Researcher: The target is an OmpA-like domain-containing protein from Candidatus Desantisbacteria, possibly just one domain of it, and the binder is an antibody Fv.

Target sequence: MLAGLFSINGLVHQEKNGLFISIANKALFAEERDTIKIRDDAVPLLKETADRLKDYFGLPVSVTAYGDTASKALQQAKAMAEYLANSLIIWVDQIKVAGYQAEPEKQHIDVIVSNR

Starting design: VH: QVQLVQSGAEVKKPGSSVKVSCKASGGSISSFAISWVRQAPGQGLEWMGWISPILGKPNYAQKFQGRVIITADESSNTAYMELNSLKSEDTAVYYCAKIKPRLDDEGTGLSAIFLDIWGQGTMVTVSS VL: DIVLTQTPLSLPVSLGDQASISCRSSQSILDSNGNTQLHWYLQKPGQSPKLLIYKVSNRASGVPDRFSGSGSGTDFTLKISRVEAEDLGVYFCSQAQGLLITTFGAGTKLELK

Co-folded model of the target and the binder:
């Protein structure tokens, strides 16, 4: 049940060893060819993501994006990581970002906290 | 664009307390952390502490530990700084400021962190 | 703790002068990632401080290129190539450590002769 559960635009996946959140790109980003723009109506989803992460403060966070190109996906991951850093004051050693190309129907961001 | 608007000037007696408000507009206070800094007349800036509203746990400068209480109320989009047991030396302008972390150009870590948006300041005068 | 020492405390100038303000830290402020969290703020008369330069040499948005920052290790400098009336006020250097423990210099007042 929880593994496939969605709120409006996000997937929260509870695990014994941390937290896994997966969010479709279309829920976060505006349709822009040359820029990365977070949708105005995505702010509640970003806030919810940060709120869920607060219980894992101090643990490493991985933000991996899948987008049109690896380069654009990396920029999308950076935008998400910046929001989390603003909200939670996460220091540099606690956030890793990555970006990969994916087909449009598979484009998303994963935010992962795990035990080492 | 975020703006920070603070409560008005206050005149207080020694031994009393003051609570200064800092209301955000143009963004949710849950989206950023807030620092408090004061400036005595004719003097420099002195950091007091900060809070992340989501974390809910403030961090205080050692000088103010035990006298300052920093809080945030998400429903009113307002941060507060309360300073207790006031002395004449606490006469100052009190500022709230938004903390801005910046990731490096490669996006792999924190490059810089500074105060990018400041409230207008609140004069607190402590006199008998 | 880190102490930031600014010199001079008062810098009288004529408009059009070059100005130079020093900030010296009591110890190296290089963080674990190789970043120097040294920043400059300008407080104009009657206003709150405003970010001018971040991380030694980077101008904040809207800051004219007559402002430049430099330095490394413990010695840092803010320069104004041609002082204009809008540049008058008090300049503060600052640094931040670990859990955002922040220190400010005492300030340098840039004022007309």
């Amino acid at each position: 049940m929880l593994a496939g559960l969605f709120s409006i635009n996000g997937l929260v996946h509870q695990e014994k060893n941390g937290l896994f959140i997966s969010i479709a790109n279309k829920a976060l980003f505006a349709e822009e060819r040359d820029t990365i723009k977070i949708r105005d109506d995505a702010v509640p989803l970003l806030k919810e993501t940060a709120d869920r992460l607060k219980d894992y403060f101090g643990l490493p966070v991985s933000v991996t994006a899948y987008g049109d190109t690896a380069s654009k996906a990396l920029q999308q991951a950076k935008a998400m990581a910046e929001y989390l850093a603003n909200s939670l004051i996460i220091w540099v050693d606690q956030i890793k970002v990555a970006g990969y190309q994916a087909e449009p129907e598979k484009q998303h961001i994963d935010v992962i906290v795990s035990n080492r | 664009q975020v703006q920070l608007v603070q409560s008005g000037a206050e005149v207080k007696k020694p031994g009393s307390s003051v609570k200064v408000s800092c209301k955000a507009s143009g963004g949710s206070i849950s989206s950023f952390a807030i620092s408090w800094v004061r400036q005595a007349p004719g003097q420099g800036l002195e950091w007091m502490g900060w809070i992340s509203p989501i974390l809910g746990k403030p961090n205080y400068a050692q000088k103010f530990q035990g006298r300052v209480i920093i809080t945030a109320d998400e429903s009113s989009n307002t941060a507060y700084m309360e300073l207790n047991s006031l002395k004449s030396e606490d006469t100052a302008v009190y500022y709230c400021a938004k903390i801005k972390p910046r990731l490096d150009d490669e996006g792999t870590g924190l490059s810089a962190i500074f105060l990018d948006i400041w409230g207008q300041g609140t004069m607190v005068t402590v006199s008998s | 703790d880190i102490v930031l020492t600014q010199t001079p405390l008062s810098l009288p100038v004529s408009l059009g002068d070059q100005a130079s303000i020093s900030c010296r830290s009591s110890q190296s402020i290089l963080d674990s990632n190789g970043n120097t969290q040294l920043h400059w703020y300008l407080q104009k008369p009657g206003q709150s401080p405003k970010l001018l330069i971040y991380k030694v040499s980077n101008r904040a948005s809207g800051v004219p290129d007559r402002f430049s920052g430099s330095g490394s290790g413990t010695d840092f400098t803010l320069k104004i190539s041609r002082v204009e009336a809008e540049d008058l006020g008090v300049y503060f250097c600052s640094q931040a450590q670990g859990l955002l423990i922040t220190t400010f210099g005492a300030g340098t007042k840039l004022e007309l002769k």

What is the site like?

Modeller: It spans helical surface, including target Lys47, Glu82 and Tyr83, and a largely hydrophobic loop carrying Ile89, Trp91 and Val92. Numbering runs sequentially along each chain. Every structure and binding outcome here is computed, with no measurement behind it.

Researcher: The first round changes heavy serine 31 to glutamine and light leucine 100 to phenylalanine. What happens?

Modeller: Predicted binding is essentially unchanged, so the start remains the working design. Heavy Gln31 still lies against target Tyr83 but lacks the serine's hydrogen bond to it. Light Phe100 rests on target Trp91, which the leucine only grazes. These effects may offset each other.

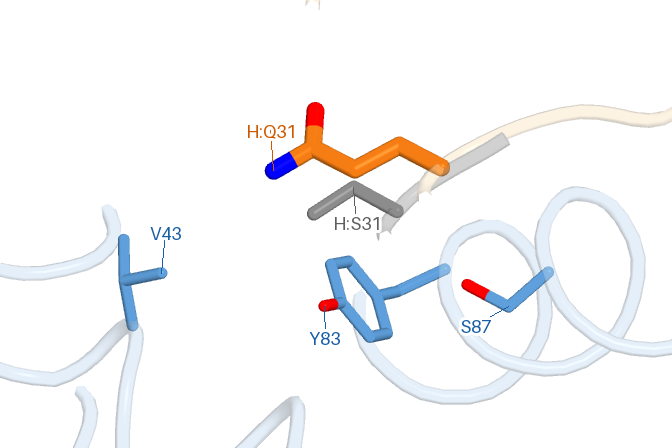
Heavy serine 31 to glutamine near target Val43, Tyr83 and Ser87, with the old side chain gray, the new one orange and target residues blue. In every panel, a dashed line is a polar contact in that particular model; only those that persist from model to model count as bonds in the text.

Researcher: What about heavy serine 52 to asparagine with light glycine 98 to glutamine?

Modeller: The predicted effect is strongly negative, and both are dropped. In the working design, heavy Ser52 hydrogen-bonds to the backbone of target Ser87, and light Gly98 skims target Trp91. Larger residues might crowd either spot, but the variant has no reliable placement to examine.

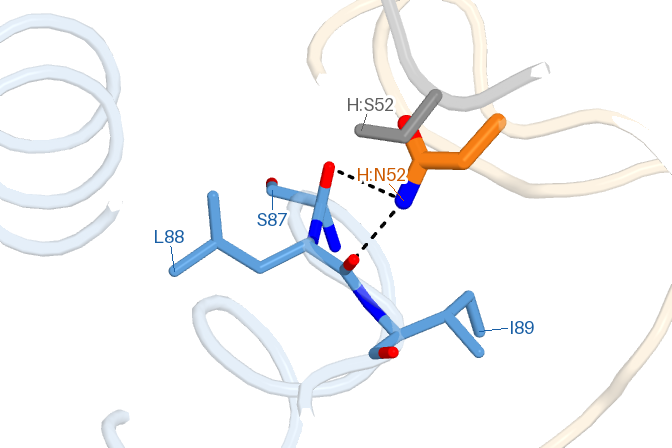
Heavy serine 52 to asparagine beside target Ser87, Leu88 and Ile89.

Researcher: And heavy leucine 55 to threonine with light glycine 98 to proline?

Modeller: That is a large predicted loss, so the working design stays. Heavy Leu55 sits against target Phe57 and Leu88, a greasy patch that a shorter, polar threonine would probably cover poorly. Proline could also distort the light loop. With the binding position uncertain, neither explanation can be singled out.

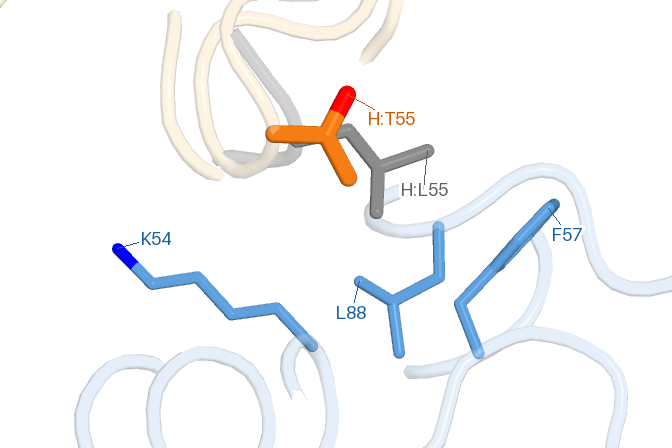
Heavy leucine 55 to threonine, overlaid on the earlier design's pose, with target Lys54, Phe57 and Leu88.

Researcher: Suppose heavy serine 52 to asparagine comes with heavy glycine 107 to glutamate.

Modeller: The pair is predicted to impair binding severely and is set aside. Heavy Gly107 only brushes target Lys78 and Val97, and the variant has no dependable pose. Asparagine 52 is now common to two large losses, though each has an accompanying change.

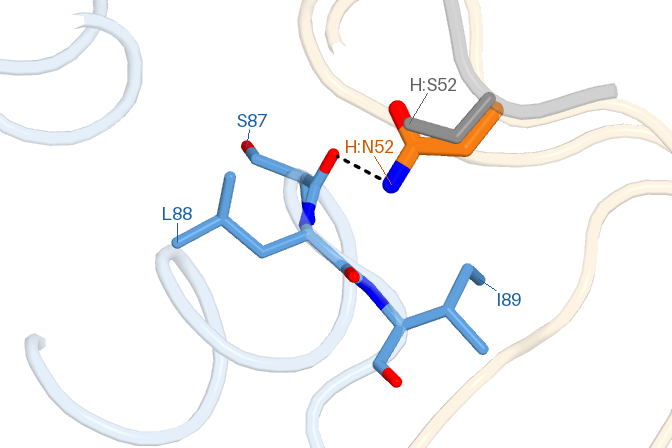
Heavy serine 52 to asparagine with target Ser87, Leu88 and Ile89.

Researcher: How does heavy glycine 107 to glutamate do with heavy isoleucine 113 to arginine?

Modeller: The predicted effect is negative, and we keep the start. Heavy Glu107 finds no lasting partner. Heavy Arg113 lies against target Ile89 and Val92, whereas the isoleucine scarcely reaches Ile89. That adds contact, but placing a charge beside hydrophobic side chains may cost more than it returns.

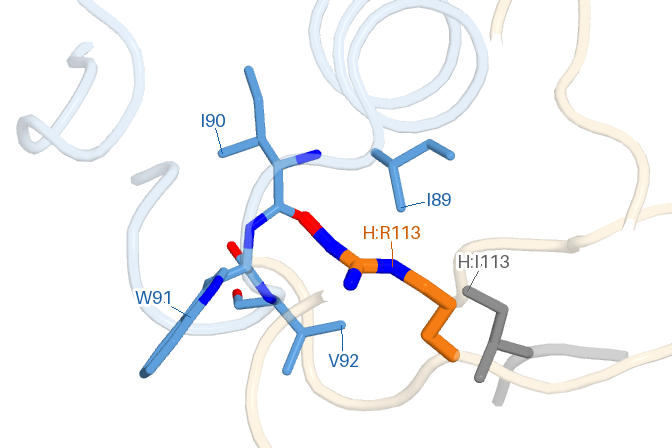
Heavy isoleucine 113 to arginine near target Ile89, Ile90, Trp91 and Val92.

Researcher: Next come heavy isoleucine 54 to leucine, proline 101 to leucine and leucine 110 to isoleucine.

Modeller: Together they are predicted to improve binding, and this becomes the working design. Heavy position 54 keeps target Ala50 while exchanging Lys54 and Leu88 for Ser87. Heavy Pro101 packs against target Ala85 and Asn86; Leu101 instead meets Ile89 and makes a backbone hydrogen bond to Asn86. Heavy Leu103 adds another to target Glu82, while heavy position 110 gives up target Val92 and just grazes Trp91.

Replacing proline frees a backbone NH and relaxes the loop, which could explain the new bonds, but no change is isolated.

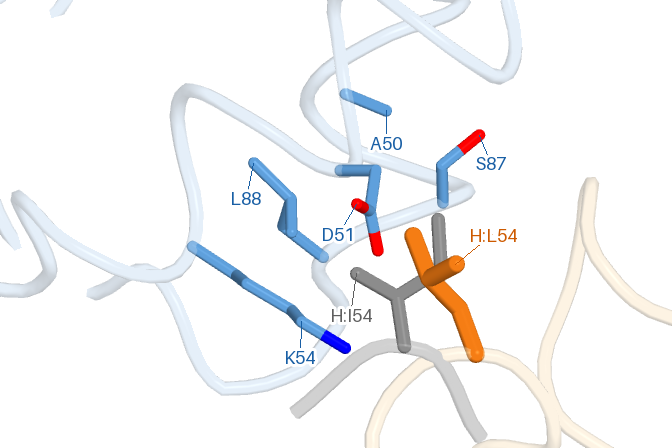
Heavy isoleucine 54 to leucine among target Ala50, Asp51, Lys54, Ser87 and Leu88.

Researcher: From there, what of heavy lysine 100 to arginine and light leucine 100 to tyrosine?

Modeller: The predicted effect is about neutral, and neither is carried forward. Heavy Arg100 preserves the lysine's salt bridge with target Glu82, as their shared positive charge would suggest. Light Tyr100 loses the leucine's packing against target Ile89, perhaps offset elsewhere as heavy Ile110 settles against target Val92.

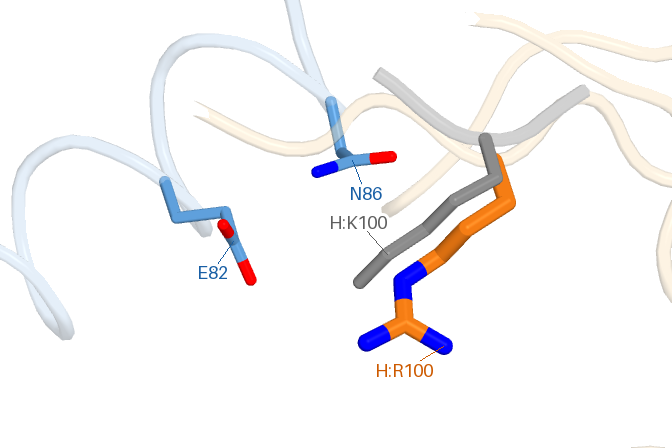
Heavy lysine 100 to arginine near target Glu82 and Asn86.

Researcher: What if heavy serine 28 and phenylalanine 32 both change to aspartate?

Modeller: A large predicted loss follows, leaving the working design as it is. Heavy Ser28 has only marginal contact with target Val43, as does heavy Phe32 with target Asn86 and Ser87. These contacts explain little, and the variant cannot be placed with confidence. The phenylalanine may support its own loop in a way a small charged residue cannot.

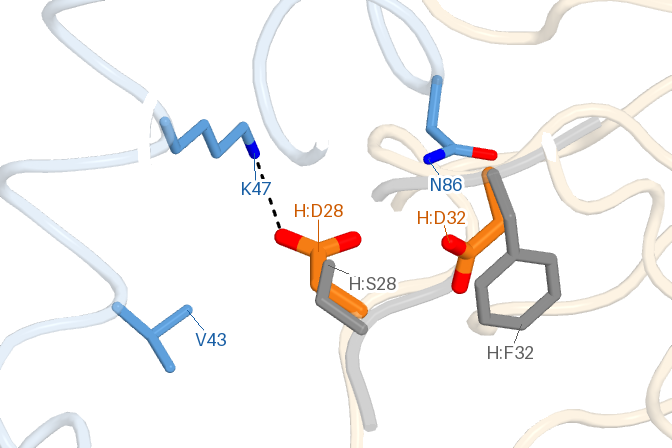
Heavy phenylalanine 32 and serine 28, each changed to aspartate, with target Val43, Lys47 and Asn86.

Researcher: And changing heavy serine 31, glycine 107 and threonine 108 all to leucine?

Modeller: That is predicted to impair binding, so none is kept. Heavy Leu31 touches target Leu46 in place of the serine's packing and hydrogen bond with Tyr83. Heavy Leu107 remains peripheral. Heavy Leu108 lies along target Ile95, Lys96 and Val97, but the threonine's backbone-to-backbone hydrogen bond with Ile95 disappears. The added hydrophobic surface apparently does not repay the lost polar contacts.

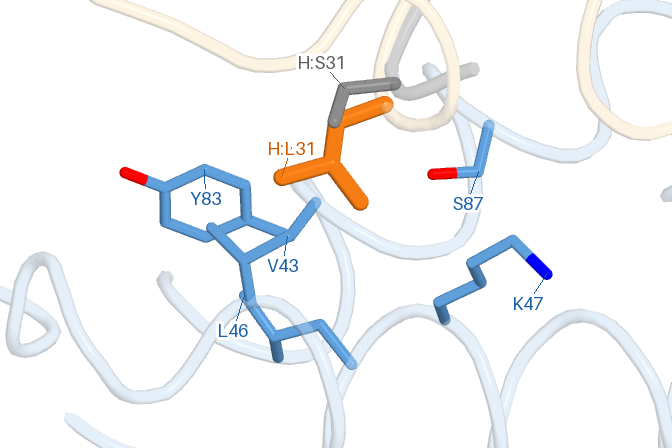
Heavy serine 31 to leucine near target Val43, Leu46, Lys47, Tyr83 and Ser87.

Researcher: This round takes heavy serine 52 to asparagine, lysine 100 to serine and arginine 102 to glycine.

Modeller: The predicted effect is negative, and the working design holds. Heavy Asn52 hydrogen-bonds to the backbone of target Ser87 and packs against Ile89, both only brushed by the serine in this design, so asparagine can fit here. Heavy Ser100 forfeits the salt bridge to target Glu82, and heavy Gly102 loses the arginine's faint contact with it. Removing both positive charges near that glutamate may contribute.

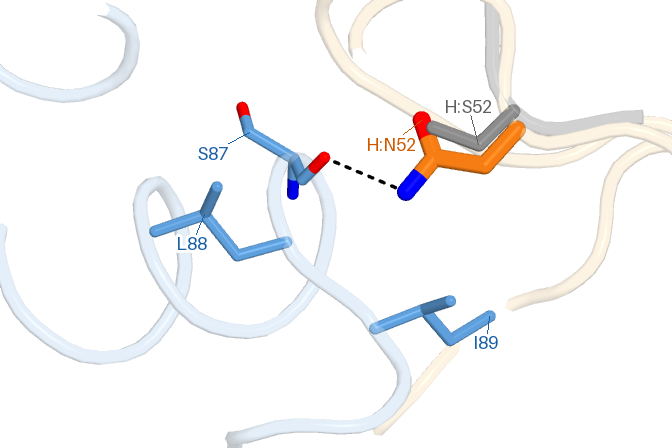
Heavy serine 52 to asparagine alongside target Ser87, Leu88 and Ile89.

Researcher: How about heavy serine 28 to glycine with phenylalanine 32 to methionine?

Modeller: It gives a predicted loss and is not adopted. Heavy Gly28 loses a slight contact with target Val43, while heavy Met32 still skims target Asn86. Elsewhere, heavy Ser31 loses its hydrogen bond to target Tyr83, and heavy Lys100 its salt bridge to target Glu82. The changes may act indirectly, by loosening the loops.

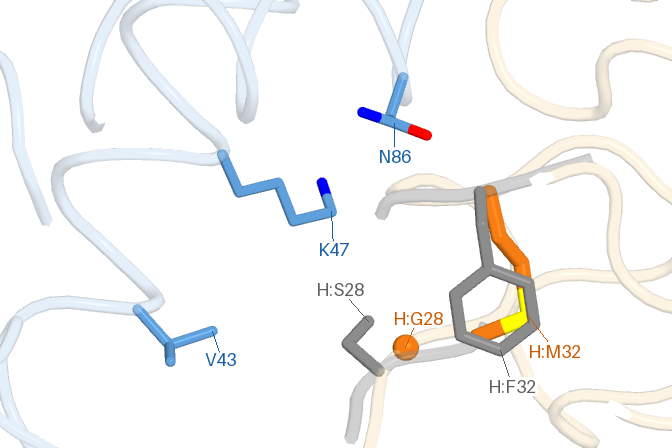
Heavy phenylalanine 32 to methionine and serine 28 to glycine, with target Val43, Lys47 and Asn86.

Researcher: What comes of heavy leucine 54 to threonine and arginine 102 to tyrosine?

Modeller: They bring a predicted gain, and both enter the working design. Heavy Thr54 keeps target Ala50, reaches Leu88 and hydrogen-bonds to Ser87, which the leucine merely leans on. Threonine's methyl and hydroxyl seem suited to this mixed surface. Heavy Ser30 gains a backbone hydrogen bond to target Ser87, and heavy Leu55 gains packing with target Phe57.

Heavy Tyr102, like the arginine, hardly meets target Glu82, though an indirect contribution is possible. The heavy Lys100 salt bridge disappears, so it looks dispensable here.

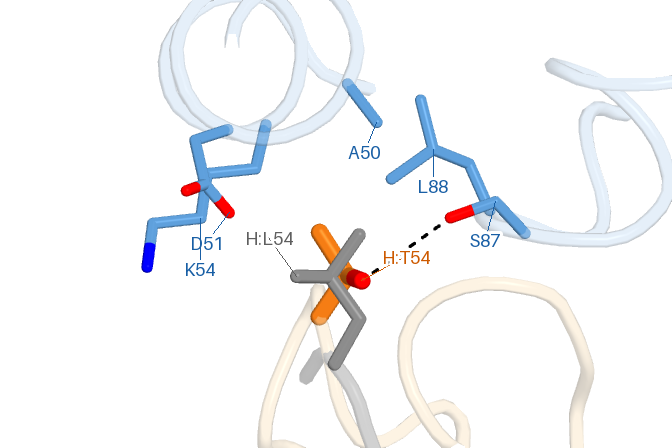
Heavy leucine 54 to threonine among target Ala50, Asp51, Lys54, Ser87 and Leu88.

Researcher: Then heavy leucine 101 to phenylalanine with glycine 107 to methionine?

Modeller: The predicted effect is strongly negative, so both are discarded. Heavy Phe101 retains the leucine's contact with target Ala85 and backbone bond to Asn86, adding packing against Asn86 and Ile89. Heavy Met107 makes a backbone hydrogen bond to target Lys78, which the glycine only grazes. Heavy Ser30, Ser31 and Leu103 lose interactions with target Lys47, Tyr83 and Ala81, respectively. Extra bulk may shift the fit, but the contacts do not explain so large a drop.

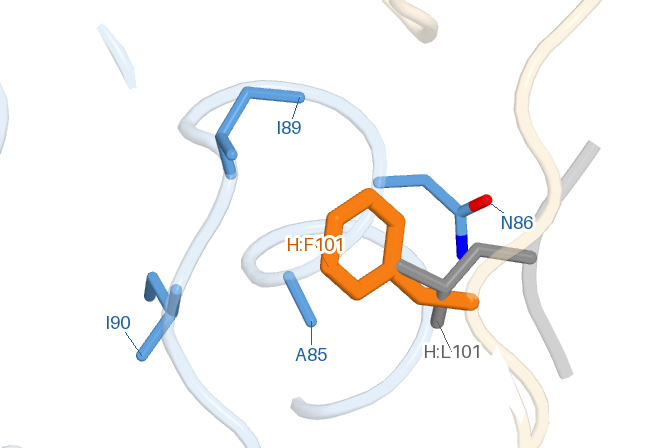
Heavy leucine 101 to phenylalanine beside target Ala85, Asn86, Ile89 and Ile90.

Researcher: And heavy serine 30 to glutamine with isoleucine 110 to phenylalanine?

Modeller: They are predicted to impair binding and are left out. Heavy Gln30 keeps the backbone bond to target Ser87 but loses packing against Lys47. Heavy Phe110 meets target Glu82 and Ala85 in place of the isoleucine's Val92, possibly a poorer hydrophobic match. Heavy Ser31 also loses its hydrogen bond to target Tyr83.

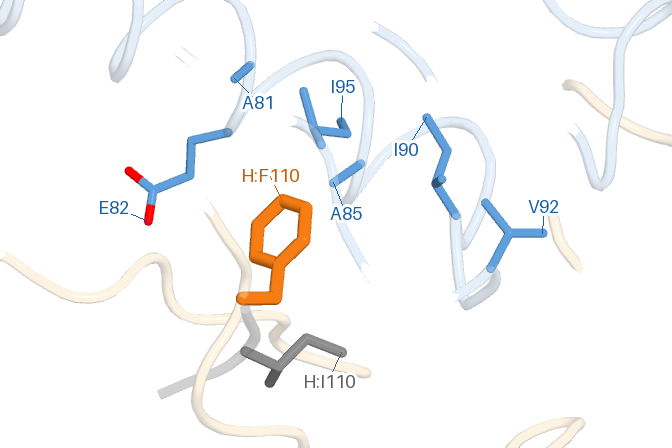
Heavy isoleucine 110 to phenylalanine near target Ala81, Glu82, Ala85, Ile90, Val92 and Ile95.

Researcher: Which design comes out best overall?

Modeller: The one with heavy Thr54, Leu101, Tyr102 and Ile110 and the original light chain. It shows a large predicted gain over the start, with moderate confidence in its interface.

Final design: VH: QVQLVQSGAEVKKPGSSVKVSCKASGGSISSFAISWVRQAPGQGLEWMGWISPTLGKPNYAQKFQGRVIITADESSNTAYMELNSLKSEDTAVYYCAKIKLYLDDEGTGISAIFLDIWGQGTMVTVSS VL: DIVLTQTPLSLPVSLGDQASISCRSSQSILDSNGNTQLHWYLQKPGQSPKLLIYKVSNRASGVPDRFSGSGSGTDFTLKISRVEAEDLGVYFCSQAQGLLITTFGAGTKLELK

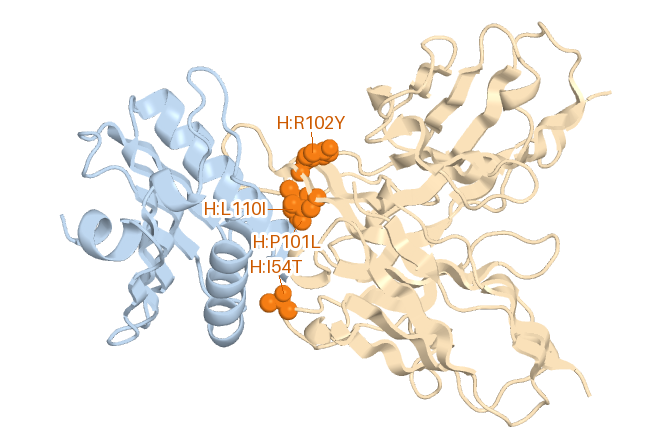
The whole final complex, with the target pale blue, the binder pale orange and side chains that differ from the start as orange spheres.

Researcher: So what does this target want from a binder?

Modeller: The predictions favor hydrophobic packing beside well-placed hydrogen bonds. Small hydroxyl-bearing residues suit heavy positions 31, 52 and 54, bonding to target Tyr83 and Ser87, while heavy Ser30 adds a backbone bond. Heavy Leu55 covers target Phe57 and Leu88, heavy Ala33 and Trp50 meet target Ile89, and light Leu99 meets target Ile89 and Trp91. Aliphatic side chains suit heavy positions 101, 103 and 110, against target Ala85, Ala81 and Val92, with backbone bonds to target Asn86 and Glu82. Heavy Glu74 forms a salt bridge with target Lys47, though it sits near the like-charged Asp51.

The predictions lean against replacing heavy Phe32, Ser52, Gly107 or light Gly98, placing phenylalanine at heavy 101 or 110, and adding charge beside the hydrophobic loop. Those cautions all come from combined changes, so each is tentative.